Design review of a nanobody against the recombinase XerD

The site on the bacterial site-specific recombinase XerD poses a mixed chemical problem. Aromatic and aliphatic side chains on its helices lie beside polar groups and charged loop residues, so a binder has to cover nonpolar surface without stranding the charges around it. All structures and binding effects described here were computed, not measured.

Target sequence: MVTKFQKFLEKSDLSKSTVTSYVWTINHFLTQYEKIDKENLLAYKGYLIEHFKPQTVNLRLQALNKYLEFISKERLKLKFVKVQQKTSSKMLSAMQITSS

Starting nanobody sequence: QVQLVESGGGLVRTGGSLRLSCAASGSISEFSVFKWYRQAPGLQREWIATIVSNEFTKYASSVEGRFTGSRENEETVYLYLNNLEPEDTAVYYCEVRDVITGESYWGQGTQVTVSS

Predicted complex (target, then binder):
């Protein structure tokens, strides 16, 4: 179903595996949500954050943002999460104890 | 404006198979989501399948394992009905939702009748 978007991506300087991953992400989003709007995009971002590492989250967000660019809905683009080491409250507390 | 045409319905014996088609025409987004529904006499319309792509489908528990959806292209989906039972007798409807606009379009339905 994503033939025009896939063709758009193939004309970009993206690897075949990246194109496949991007198309997969859009299809996965649409399996859960039936409209591309900010509420649904943010809900999907929340799901990604709960289940994946920041680097993987940002890969999937880039796919969504590239699609939003393709359909001229740039105002809906999602902000990336920080890629630096994620520090939980427990992890941060442990670091403070051992370093002090 | 989008128009949907379902086809492939008919009369079949218990245990038989049919293939339903849904063809959309007009201007829809390439990320349109197709759904199949059915409505038996005197009952509410029941969702039975969602088809985003061949790798991304969902089914109601009442038909899972017997019905399979597929997508040929941006405008056409199929629903394969296997091991049909009399309770599968219904009018089968296709819906397409344009995920950019949020608009839904419906076909007129195709009758499936399963005889014992």
């Amino acid at each position: 179903m994503v033939t025009k978007f896939q063709k758009f991506l193939e004309k970009s300087d993206l690897s075949k595996s990246t194109v496949t991953s991007y198309v997969w992400t859009i299809n996965h989003f649409l399996t859960q949500y039936e409209k591309i709007d900010k509420e649904n995009l943010l809900a999907y971002k929340g799901y990604l954050i709960e289940h994946f590492k920041p680097q993987t989250v940002n890969l999937r967000l880039q796919a969504l943002n590239k699609y939003l660019e393709f359909i001229s809905k740039e105002r809906l683009k999602l902000k990336f999460v920080k890629v630096q080491q994620k520090t939980s409250s427990k992890m941060l507390s442990a670091m403070q104890i051992t370093s002090s | 404006q989008v128009q949907l045409v379902e086809s492939g319905g008919g009369l079949v014996r218990t245990g038989g198979s049919l293939r339903l088609s849904c063809a959309a025409s007009g201007s829809i987004s390439e990320f349109s989501v197709f759904k199949w529904y059915r409505q038996a006499p005197g009952l509410q319309r029941e969702w039975i399948a969602t088809i985003v792509s061949n790798e991304f489908t969902k089914y109601a528990s009442s038909v899972e394992g017997r019905f399979t959806g597929s997508r040929e292209n941006e405008e056409t989906v199929y629903l394969y009905l296997n091991n049909l039972e009399p309770e599968d007798t219904a009018v089968y409807y296709c819906e397409v939702r344009d995920v950019i606009t949020g608009e839904s379009y419906w076909g007129q339905g195709t009758q499936v009748t399963v005889s014992s």

Residues are numbered sequentially along each chain, not by an antibody scheme. Each variant was built on, and compared with, the template, meaning the best design up to that point.

The first variant combined F31V in CDR1 with F56L in CDR2. Binder F31 had rested against target F5, I26, L30 and Y67, and binder F56 against target W24, N27 and H28. The modelled interface deteriorated sharply, and no reliable pose emerged. Both replacements were smaller and nonaromatic, so lost coverage was a likely cause, though their effects could not be separated.

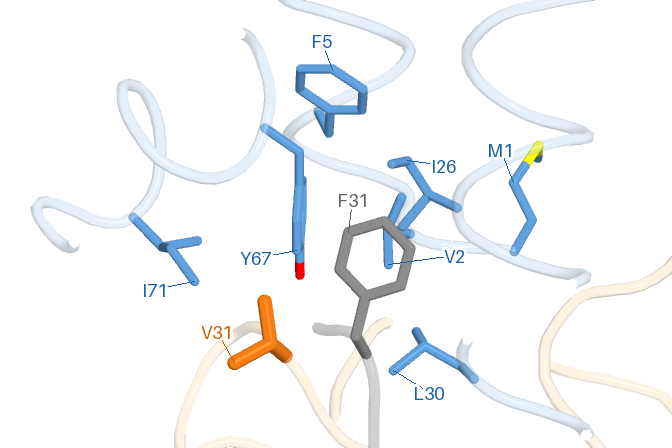
F31V near target F5, I26, L30 and Y67, with the old side chain gray, the new one orange and target residues blue. Only one of the repeated predictions is pictured each time, with dashes for its possible hydrogen bonds; the text goes by what most predictions agree on, which may be fewer bonds.

S53R and F56Q both altered CDR2, where S53 only grazed target N27 and F56 covered target W24, N27 and H28. This variant was a far poorer predicted binder and could not be placed with confidence. Glutamine may have been a weak substitute for a ring, or the long arginine may have been hard to accommodate.

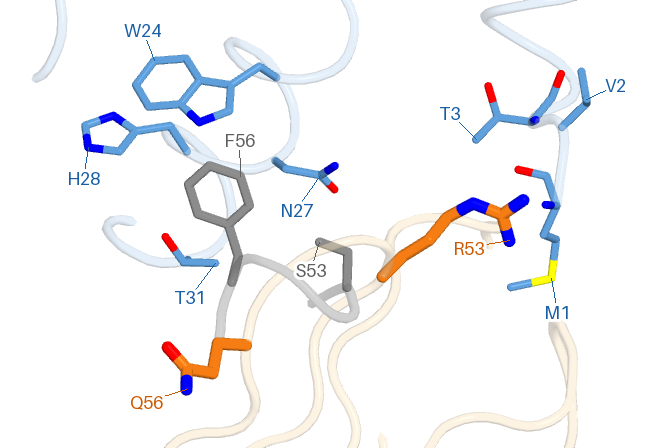
S53R and F56Q with target W24, N27, H28 and T31.

V52H in CDR2 was paired with R97H in CDR3. The valine had touched target N27, L30 and T31, and the arginine had lain along target E34. The calculation strongly disfavored the pair and gave no trustworthy pose. Possibly a polar ring fitted badly in the valine's place, but the change also removed a positive charge beside the glutamate.

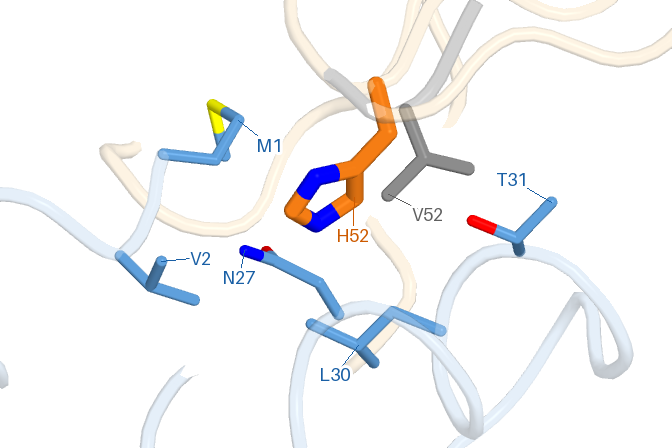
V52H beside target N27, L30 and T31.

G102Q added a side chain to a CDR3 glycine that had only brushed target K35. It was computed to be unfavorable, with the binding geometry left uncertain. So marginal a contact did not explain the result; the loop may have needed glycine's backbone freedom.

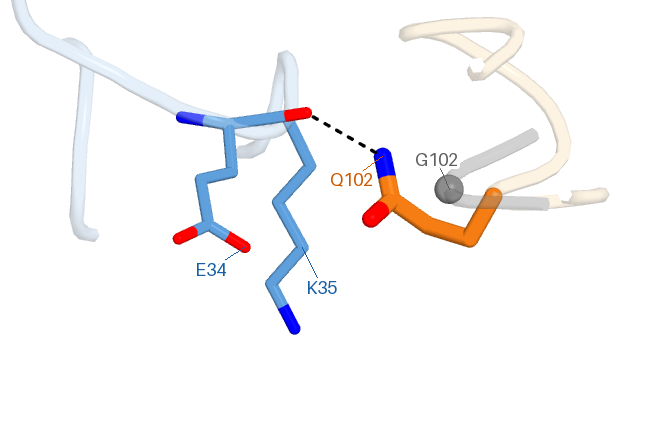
G102Q near target E34 and K35.

S53T and R97Y replaced the serine at the edge of target N27 and the arginine against target E34. The modelled interface improved, and both mutations entered the template. T53 reached target M1, while Y97 spanned target E34 and K35. Binder V99 gave up its contact with target E34 and its main-chain hydrogen bond to target I36. A flat ring may have suited the aliphatic stems of the two charged residues, although the threonine could have contributed too.

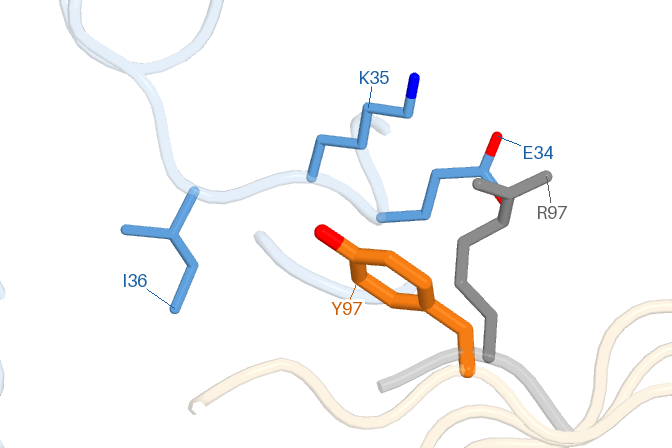
R97Y with target E34, K35 and I36.

E30I in CDR1 came with V99G in CDR3. Binder E30 had contacted target T3 and K4 and hydrogen-bonded to the backbone of K4 and F5, while binder V99 had touched target L30 and I36. The variant was inferior by the score. Isoleucine kept the contacts but could not form the hydrogen bonds, and glycine only skimmed target I36, Y67 and I71. Either loss could have been responsible.

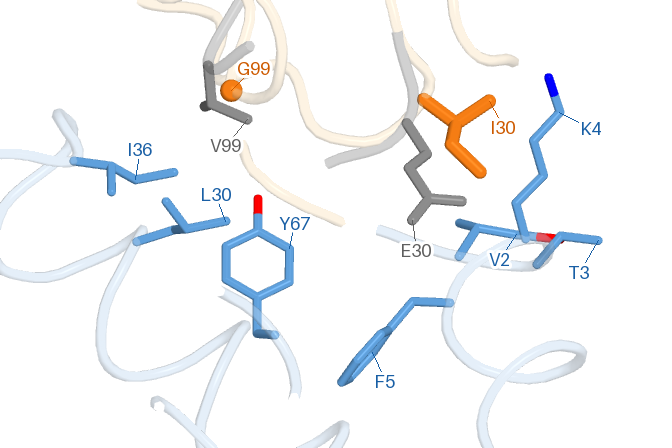
E30I and V99G with target T3, K4, F5, L30 and I36.

Y97A removed the ring lying across target E34 and K35, and produced a poorer predicted binder. Alanine held no steady contact and the pose moved. Binder V99 regained its main-chain bond to target I36, but binder E30 lost target T3 and its bond to K4, and binder F31 lost target F5. The tyrosine therefore seemed to help position the whole nanobody, CDR1 included.

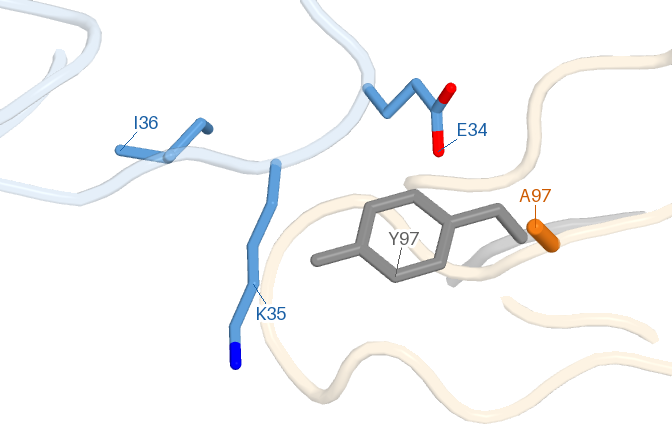
Y97A near target E34, K35 and I36.

E30S shortened the glutamate that touched target T3 and K4 and bonded to the backbone of K4 and F5. The calculation disfavored it. Serine retained the contact and hydrogen bond with K4 but lost T3 and the bond to F5. Together with the isoleucine variant, this suggested that the position needed both reach and hydrogen-bond acceptors.

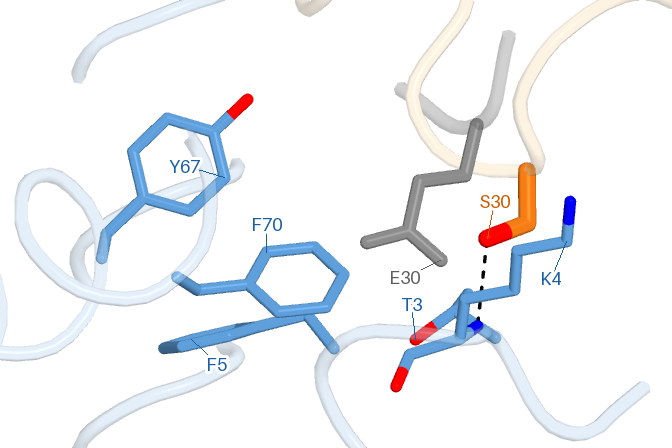
E30S beside target T3, K4 and F5.

F56P put proline in place of the phenyl ring over target W24, N27 and H28. It was computed to be highly unfavorable, and no dependable pose was found. Proline probably could not cover that helix face, and it may also have distorted the CDR2 backbone.

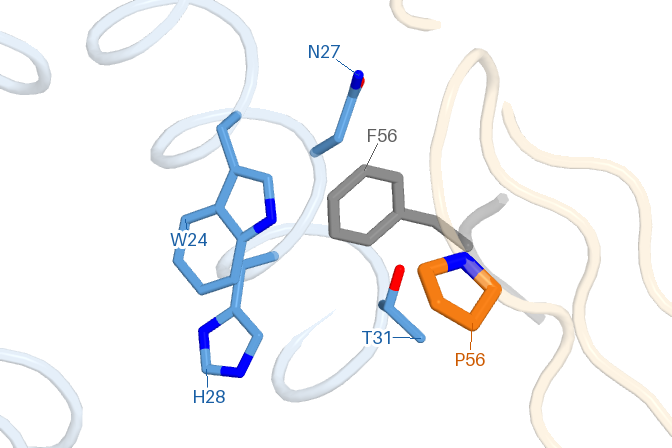
F56P, overlaid on the template's pose, with target W24, N27, H28 and T31.

I100V and T101S trimmed neighboring CDR3 residues. The isoleucine had contacted target I71, whereas the threonine had no lasting partner. The result was a better predicted binder and became the template. V100 still met I71 and gained a backbone hydrogen bond to target K73, while S101 remained without steady contact. In CDR2, T50 now bonded to target E34 and K58 to the backbone of target T31. The smaller side chains may have let the nanobody settle more closely, but neither was tested alone.

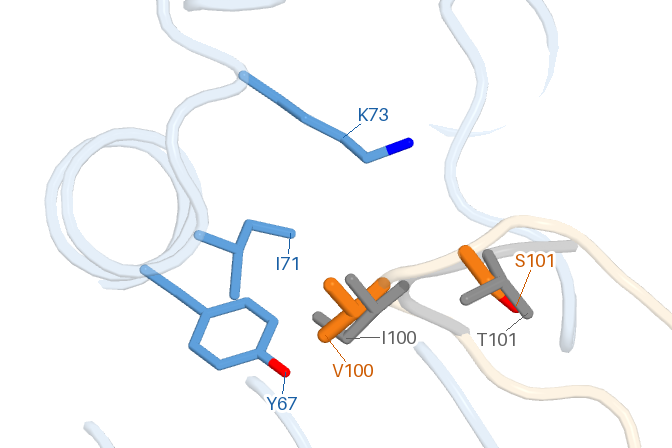
I100V and T101S near target Y67, I71 and K73.

V52S and V99I changed two binder valines, the first against target N27, L30 and T31 and the second against target L30 and I36. The variant was far inferior by the score and lacked a credible pose. Serine may have stripped nonpolar cover from L30, or isoleucine may have crowded CDR3.

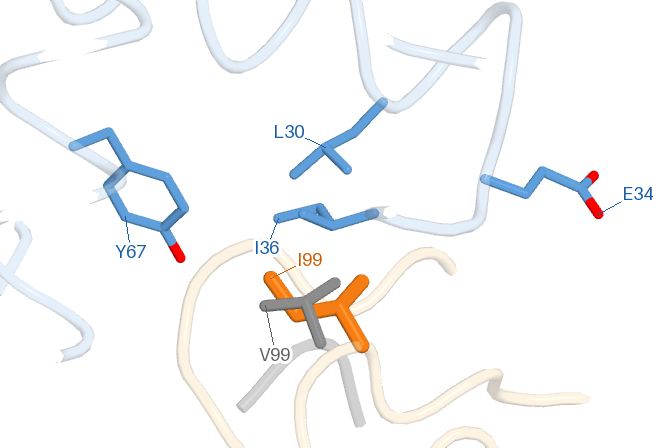
V99I with target L30, E34, I36 and Y67.

F31S and K35T both fell in CDR1. Binder F31 by then contacted target T3, F5, I26, N27, L30 and Y67, and binder K35 formed a salt bridge with target E34. The modelled interface deteriorated severely, leaving the nanobody without a well-defined position. Losing a large hydrophobic group and a charge pair together was the probable cause, in unknown proportions.

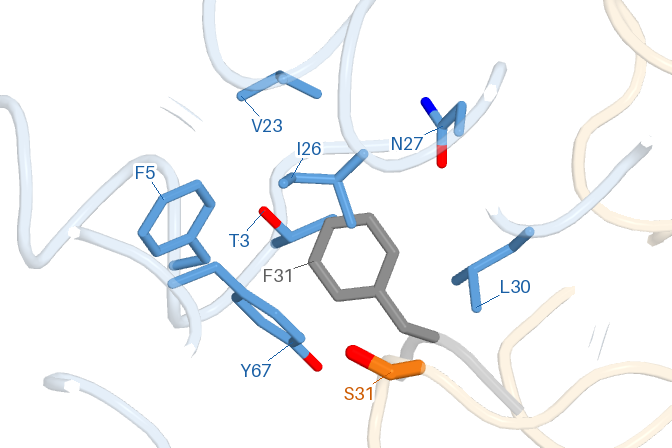
F31S, overlaid on the template's pose, with target F5, I26, L30 and Y67.

F31Y added a hydroxyl to that same ring, and the accompanying Y97S removed the binder's ring from target E34 and K35. The pair was strongly disfavored by the calculation. Y31 lay against target Y67, F70 and I71, away from F5, I26 and L30, and S97 scarcely reached target E34. Binder T50 and K58 lost their bonds to target E34 and T31. New contacts, including hydrogen bonds from binder K58 to target Q32 and binder V99 to target I36, did not compensate. The hydroxyl may have been unwelcome in the nonpolar patch, but alanine had already shown a cost to shrinking position 97.

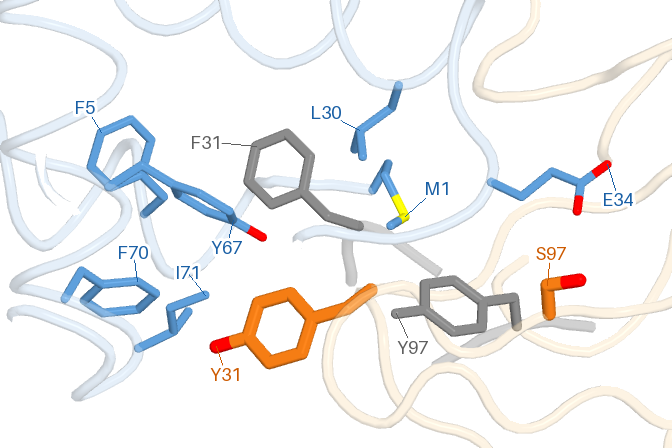
F31Y and Y97S with target F5, L30, E34, Y67, F70 and I71.

F56W enlarged the ring over target W24, N27, H28 and T31, while Y97R restored arginine in place of the tyrosine on target E34 and K35. This made a much poorer predicted binder. W56 kept those neighbors except T31, and R97 formed a salt bridge with E34. The pose shifted, and binder E30 exchanged its backbone hydrogen bonds for a salt bridge with target K4. The added charge pairs apparently did not make up for the displacement, which either mutation could have caused.

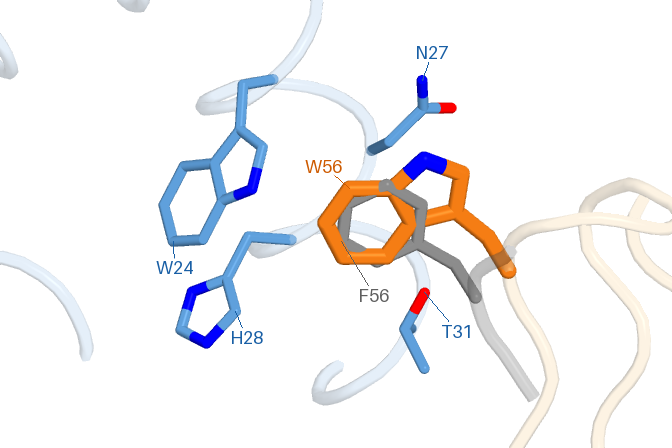
F56W with target W24, N27, H28 and T31.

V99P replaced the CDR3 valine touching target L30 and I36. The modelled interface improved greatly, and the proline was carried forward. P99 kept I36, released L30 and made a backbone hydrogen bond to target K73. Elsewhere, binder F31 reached target V23, and binder T50 and K58 pressed against target E34 and T31, respectively. Proline likely held the loop in a well-fitting shape, a constraint that valine, glycine and isoleucine could not impose.

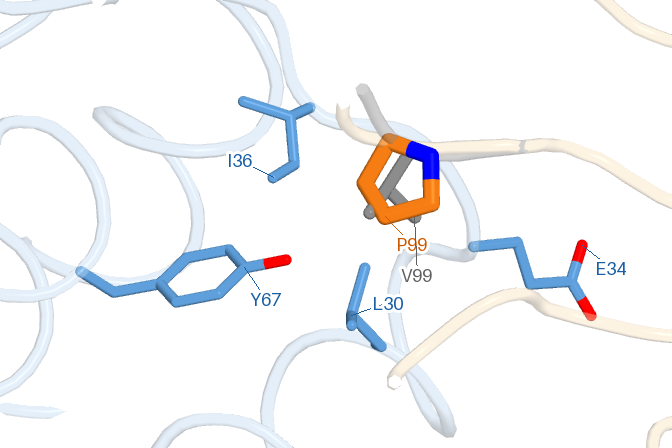
V99P beside target L30, E34, I36 and Y67.

F56L, this time alone, exchanged the ring on target W24, N27, H28 and T31 for an aliphatic side chain. It was computed to be unfavorable. Leucine touched only N27, and binder K58 lost a hydrogen bond to the backbone of target Q32. Hydrophobicity alone seemed insufficient to replace the breadth of the phenyl ring.

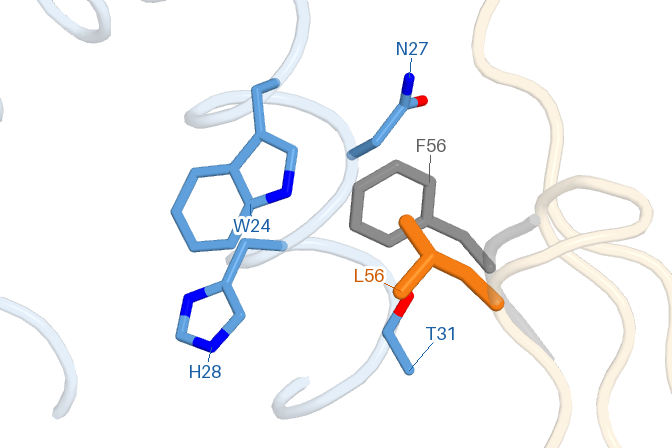
F56L with target W24, N27, H28 and T31.

The best design overall was the V99P variant, which also carried S53T, R97Y, I100V and T101S. It was a far better predicted binder than the starting nanobody, with a confidently modelled interface.

Final sequence: QVQLVESGGGLVRTGGSLRLSCAASGSISEFSVFKWYRQAPGLQREWIATIVTNEFTKYASSVEGRFTGSRENEETVYLYLNNLEPEDTAVYYCEVYDPVSGESYWGQGTQVTVSS

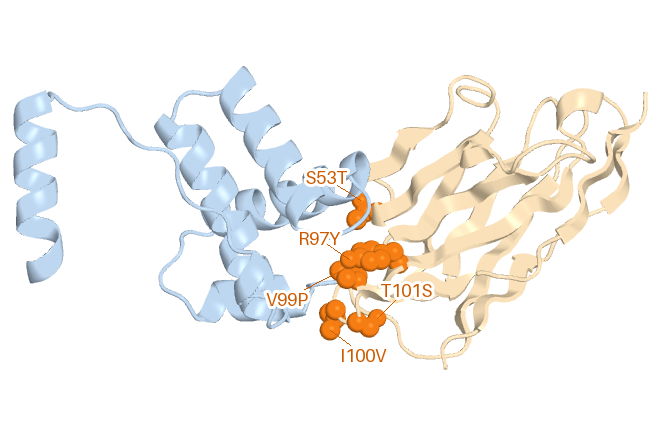
The final complex, with the target pale blue, the binder pale orange and side chains that differ from the start as orange spheres.

The predictions favored phenylalanine at two binder positions: 31, in the largely nonpolar patch of target F5, V23, I26, L30 and Y67, and 56, across target W24, N27, H28 and T31. Binder V52 supplied compact nonpolar contact with target L30 and T31, and binder E30 had the length and acceptors to engage the backbone of target K4 and F5. The evidence for positions 31 and 52 came only from paired mutations.

Around target E34, the favored model placed salt bridges from binder K35 and K58 and a hydrogen bond from binder T50. At binder position 97 the calculations preferred tyrosine, which covered target E34 and K35 and finally also bonded to the backbone of target I36. The rest of CDR3 did best with a rigid proline at 99 against target I36 and K73, a modest valine at 100 against target I71, and glycine at 102. The predictions argued against shrinking the rings at 31, 56 or 97, shortening E30 or making it nonpolar, and pursuing extra salt bridges at the expense of the pose.